# Interface mutations in a minibinder against a bacterial OB domain protein

The target was a bacterial transport-associated OB type 1 domain-containing protein.

Target sequence: MNKIIAEVQEINETEIVTYIHVNSGDTVLHLTKSKKPAWLHVGDKVSCSFQEGAVCMSKDCPGKLSIENILPVQLKNVRKCDSLCELTLESKMGKIVSLITANAYDDLELHEGCEAMVLLRGVDISLDPILVPMKAGSF

Starting binder sequence: PSVKEIFMEKVDEQLLILKRKLSKKEREEIKLVILKKLKGMNDAEKIEYAEAVFNSFYNFAKENGFSDKDLQKLINSEIEFLKAVQ

All structures and binding outcomes below were predicted by computer, and none was measured.

(1) A52F+S56F was predicted to disfavor complex formation relative to the starting binder, which remained the working design. Both positions lay in binder helix 3. F52 kept the alanine's contacts with target W39 and P129, while F56 rested against target I130, L131 and V132, where the serine had only grazed the surface. However, binder I30 lost target V132 and binder F57 lost target L131, suggesting that the added rings displaced neighboring packing.

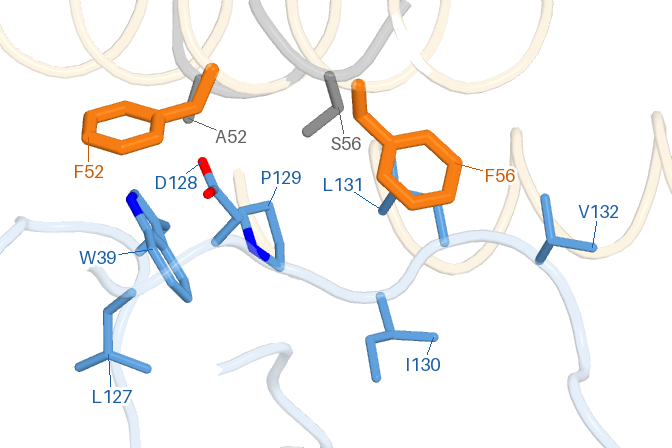
S56F and A52F near target W39, P129, I130, L131 and V132, with old side chains in gray, new ones in orange and target residues in blue. Each close-up shows one of several predicted models, with close polar atoms joined by dashes; the text counts only contacts that most of the models share.

(2) A52W was notable for greatly impairing predicted binding, and was dropped. The alanine had sat against target W39 and P129, whereas the tryptophan variant could not be placed reliably on the target. Space that suited a methyl group was probably too tight for an indole ring, an inference also consistent with variant 1.

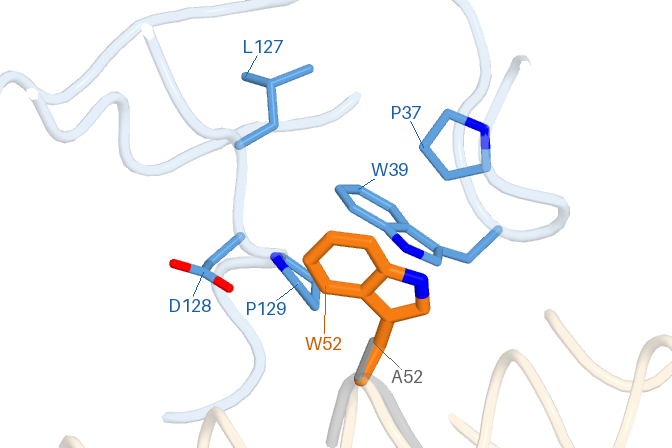
A52W beside target P37, W39 and P129.

(3) The predicted effect of V33I+E48Y on binding was strongly negative, and neither mutation was kept. V33, in binder helix 2, had contacted target L131 and P133. E48, in helix 3, had lain against target P37 and A38 and hydrogen-bonded to the A38 backbone. No dependable model of the new complex emerged, and the cost could not be assigned to either enlarged side chain.

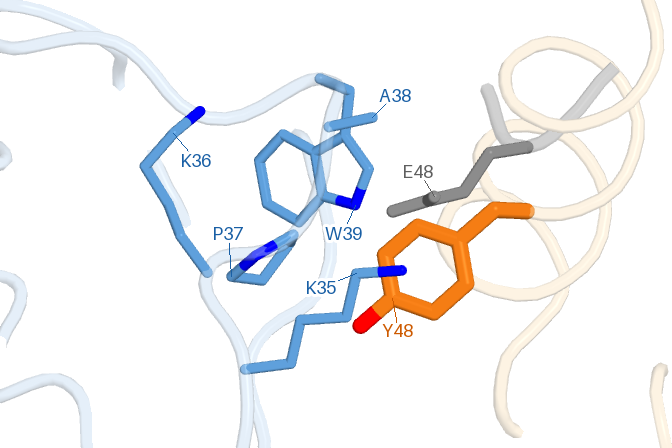
E48Y beside target K35, P37 and A38.

(4) S56I amounted to an improvement in predicted binding and gave the new working design. The small, polar serine had scarcely reached target D128, P129, L131 and F139, but isoleucine packed against all four. Binder Y49 also gained contact with target P129. A medium-sized aliphatic side chain appeared to fill a gap over this largely nonpolar patch.

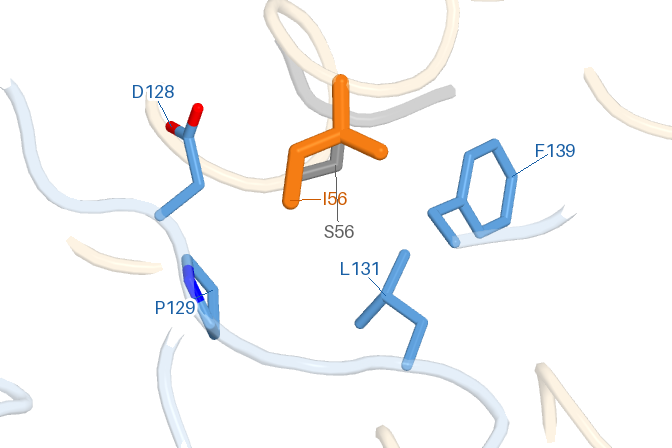
S56I among target D128, P129, L131 and F139.

(5) I30N+A52D was expected to disfavor complex formation severely and was rejected. I30, in binder helix 2, had engaged target L131, V132 and F139, and binder A52 had met target W39 and P129. The variant had no reliable bound arrangement. Burying an amide or a carboxylate against these hydrophobic residues would probably cost hydration with little in return, although the two mutations were not tested separately.

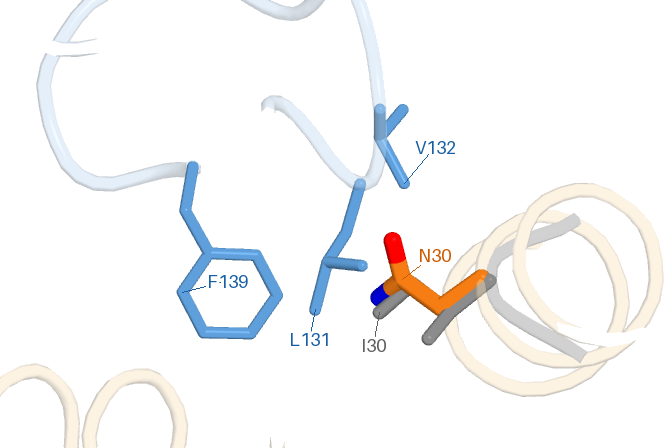
I30N, overlaid on the earlier design's pose, near target L131, V132 and F139.

(6) V53Y merited attention for a large loss of predicted binding, and valine was retained. In binder helix 3, V53 had rested on target L131. The tyrosine met target P129 instead, and the binder shifted. Binder I30, V33 and K37 lost their packing against target V132, L131 and W39, respectively, so one oversized side chain seemed to have disturbed contacts along the neighboring helix.

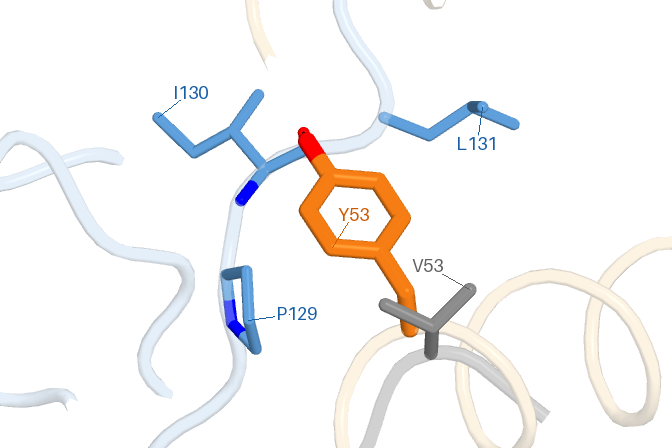
V53Y beside target P129, I130 and L131.

(7) The computed effect of E45D+I56V on binding was positive, and both mutations entered the working design. Each shortened a helix 3 side chain by one carbon while preserving its chemistry. D45 still touched target A38, and V56 kept target D128, P129 and L131 but not F139. Binder E48 lost its contact with target P37. These contacts did not explain the gain, and neither mutation could be credited alone.

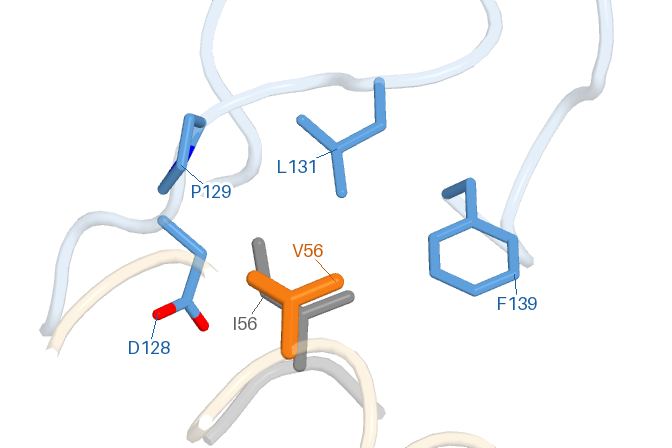
I56V among target D128, P129, L131 and F139.

(8) Y49F represented a setback for predicted binding and was not adopted. Phenylalanine at this helix 3 position preserved the ring's contacts with target W39 and P129, but binder K37 lost its hydrogen bonds to the target's W39 backbone and H41. The tyrosine hydroxyl may therefore have helped to organize the nearby polar contacts.

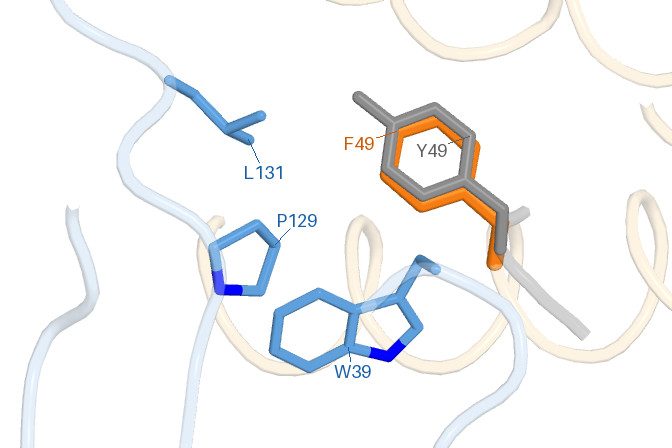
Y49F near target W39, P129 and L131.

(9) L22M+Y49M was predicted to disfavor complex formation strongly, so the working design stood. Neither leucine nor methionine at binder loop position 22 made a persistent target contact in this comparison. M49 retained target W39 but lost P129, and binder K37 lost both hydrogen bonds and its packing on target W39. The resemblance to variant 8 pointed toward removal of the tyrosine, though L22M could have contributed.

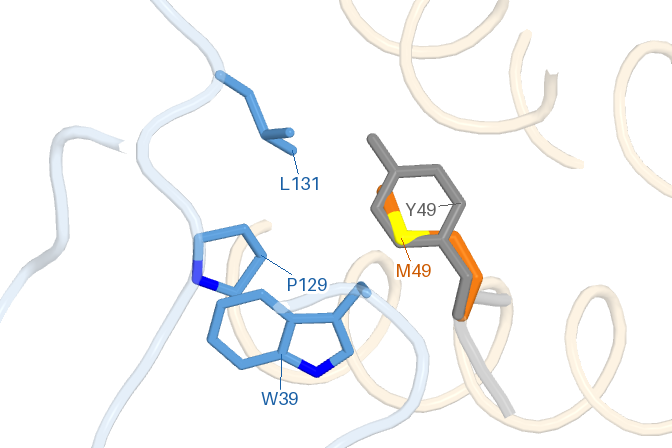
Y49M near target W39, P129 and L131.

(10) V33T was of interest for leaving predicted binding about the same, and it was not carried forward. Threonine, similar to valine in shape but more polar, kept target L131 and lost P133. Elsewhere, binder L22 gained target P133 and binder V56 and F57 gained target V132, while binder I30 lost target V132 and binder F57 lost target L131. These changes may have roughly offset one another.

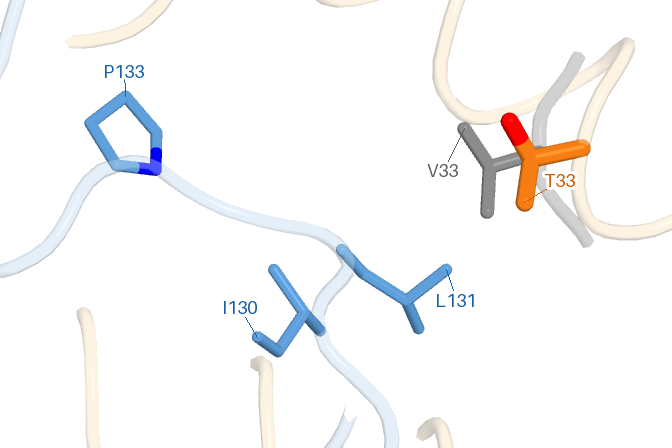
V33T beside target I130, L131 and P133.

(11) The modelled effect of V33I+E63I on binding was negative, and the pair was discarded. Despite its extra carbon, I33 contacted only target L131, giving up P133. In binder helix 3, E63 had formed a salt bridge with K3 on a target strand, which the uncharged isoleucine merely brushed. Either loss could have accounted for the result.

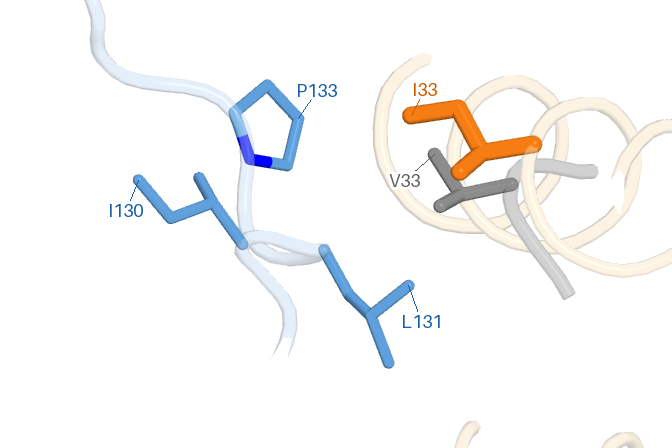
V33I beside target I130, L131 and P133.

(12) I34F+F57L was a major setback for predicted binding, and the working design was unchanged. Position 34, in binder helix 2, had only marginal contact with target L131 before and after, and leucine at helix 3 position 57 maintained packing on that residue. However, binder K37 lost its packing on target W39, and binder V53 came away from target L131. The damage thus seemed indirect, perhaps arising from altered packing between the binder's helices.

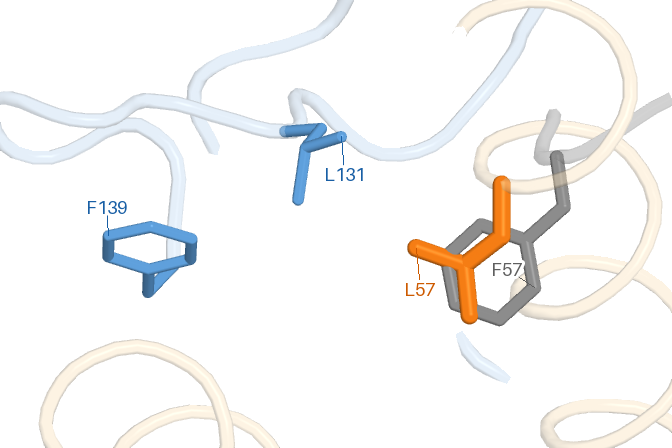
F57L near target L131 and F139.

(13) K37A was expected to disfavor complex formation, and the lysine stayed. From binder helix 2, K37 had lain against target W39, hydrogen-bonded to its backbone and to target H41, and formed a salt bridge with target D44. Alanine made no lasting contact, presumably because it lacked both the reach and the charged tip that served this polar site.

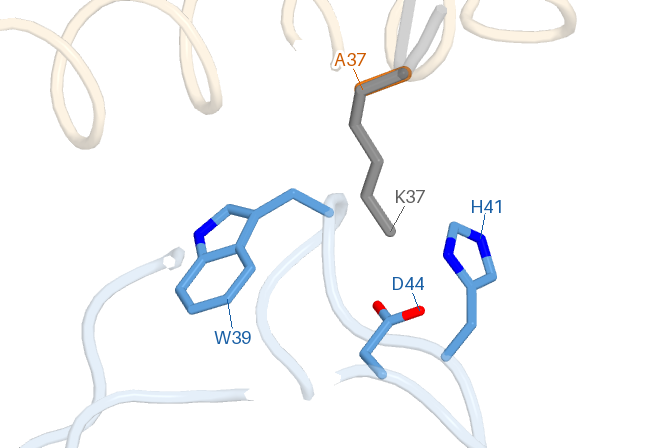
K37A opposite target W39, H41 and D44.

(14) E29M+E48F stood out for a steep fall in predicted binding and was rejected. E29, in binder helix 2, had made no consistent target contact, whereas E48 had touched target A38 and hydrogen-bonded to its backbone. The variant's position on the target was uncertain. Together with variant 3, this suggested that an aromatic ring was a poor substitute for the carboxylate at 48, although neither variant isolated that change.

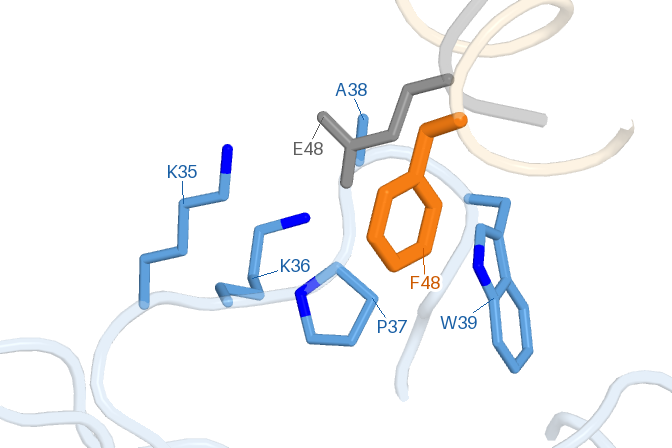
E48F, overlaid on the earlier design's pose, near target K35, P37 and A38.

(15) The predicted effect of F57L+E63F on binding was roughly neutral, and the pair was not taken up. L57 contacted target L131 as the phenylalanine had, while F63 gave up the salt bridge to target K3 and found no stable replacement. Either both mutations mattered little, or a gain from one masked a loss from the other.

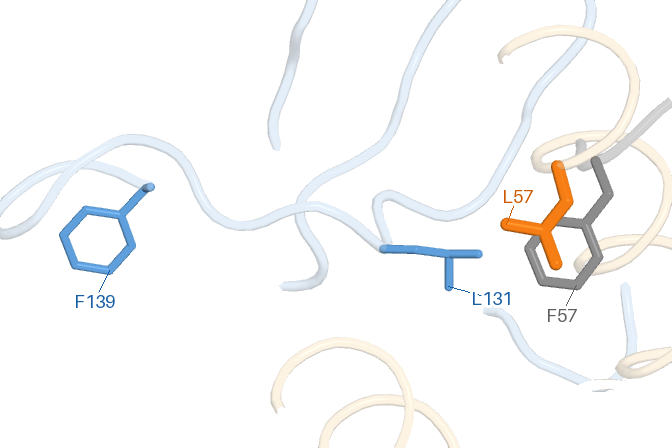
F57L beside target L131 and F139.

(16) K37R amounted to a neutral change in predicted binding, so lysine was retained. Arginine preserved the hydrogen bond to the target's W39 backbone and the salt bridge with target D44. It packed against target H41 instead of hydrogen-bonding to it, and no longer packed on W39. In contrast to alanine, either long, positively charged side chain appeared adequate here.

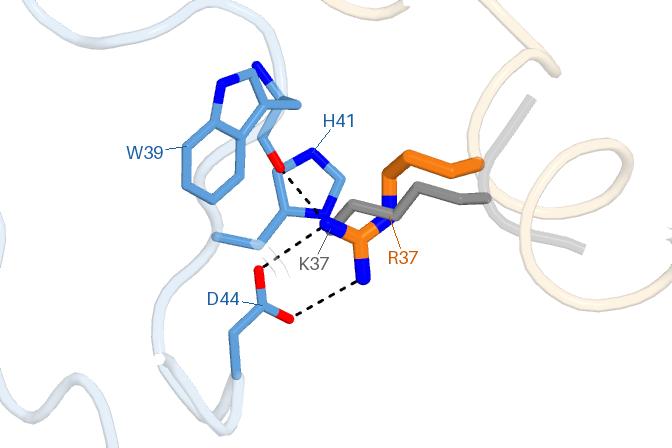
K37R opposite target W39, H41 and D44.

(17) F57L alone was predicted to favor complex formation and joined the working design. Both side chains contacted target L131, so the contacts did not explain the gain, although the smaller leucine may have fitted more easily. The result implied that I34F had been the liability in variant 12, and that E63F had cancelled the leucine's benefit in variant 15.

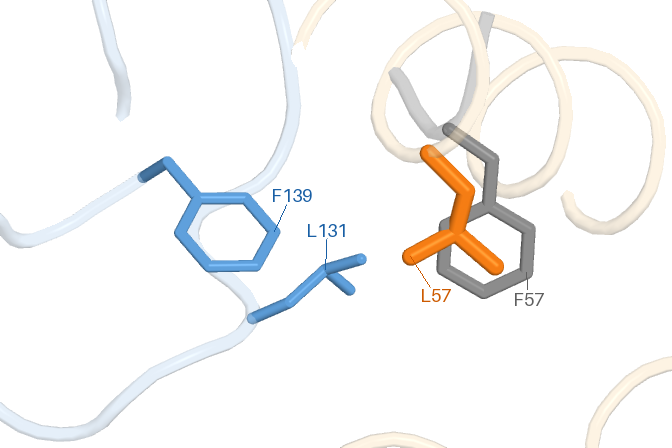
F57L with target L131 and F139.

(18) Q14M+I30V was noteworthy for hardly moving predicted binding, and was not kept. Position 14, in binder helix 1, had no sustained target contact with either side chain. The shorter V30 held target L131 but lost V132 and F139. Meanwhile, target K135 gained a hydrogen bond with the backbone of binder K21 and a salt bridge with binder E26, which may have compensated for the reduced packing.

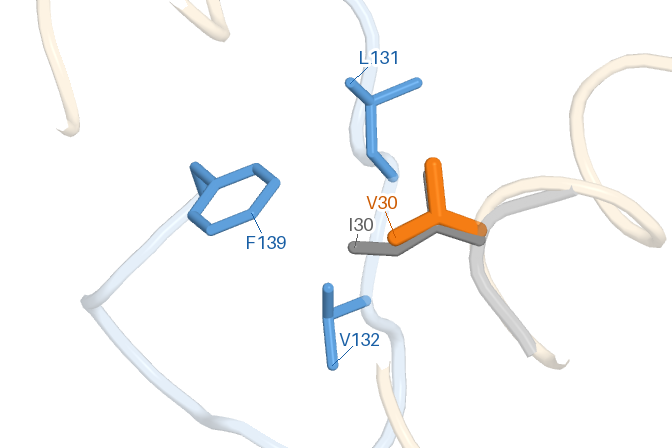
I30V near target L131, V132 and F139.

The best design overall was variant 17, which carried E45D+S56V+F57L relative to the start. Its predicted binding was far better than that of the starting binder, and its interface was modelled with confidence.

Final binder sequence: PSVKEIFMEKVDEQLLILKRKLSKKEREEIKLVILKKLKGMNDADKIEYAEAVFNVLYNFAKENGFSDKDLQKLINSEIEFLKAVQ

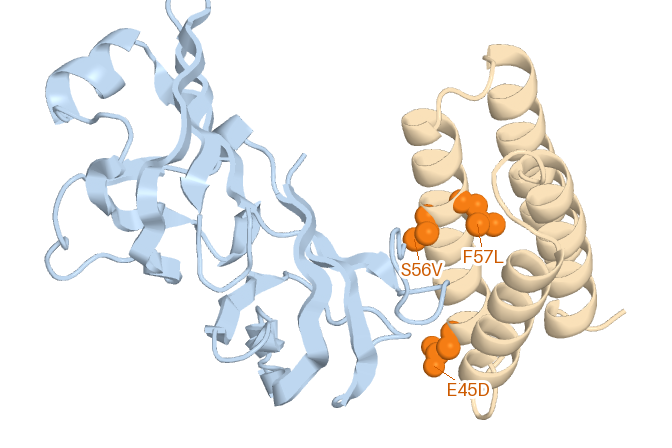
The whole final complex, with the target in pale blue, the binder in pale orange and the side chains that differ from the start as orange spheres.

Overall, the predictions favored compact hydrophobic side chains against the target surface around P129 and L131: alanine at binder position 52, valine at 53, valine or isoleucine rather than serine at 56, and leucine rather than phenylalanine at 57. Binder I30, V33 and F60 extended this surface over target V132, P133 and F139, and variants containing V30 or T33 were tolerated. Around target W39, H41 and D44, the preference was for tyrosine at binder position 49 and lysine or arginine at 37. Acidic binder residues completed the final interface, with D45 and E48 against target A38, E48 also paired with target K35, and E63 paired with target K3.

The predictions argued against large aromatic residues at binder positions 52 and 53, removal of the Y49 hydroxyl and truncation of K37. On the weaker evidence of paired mutations, they also disfavored aromatics at 34 and 48, polar residues at 30 and 52, and hydrophobic replacements for E63.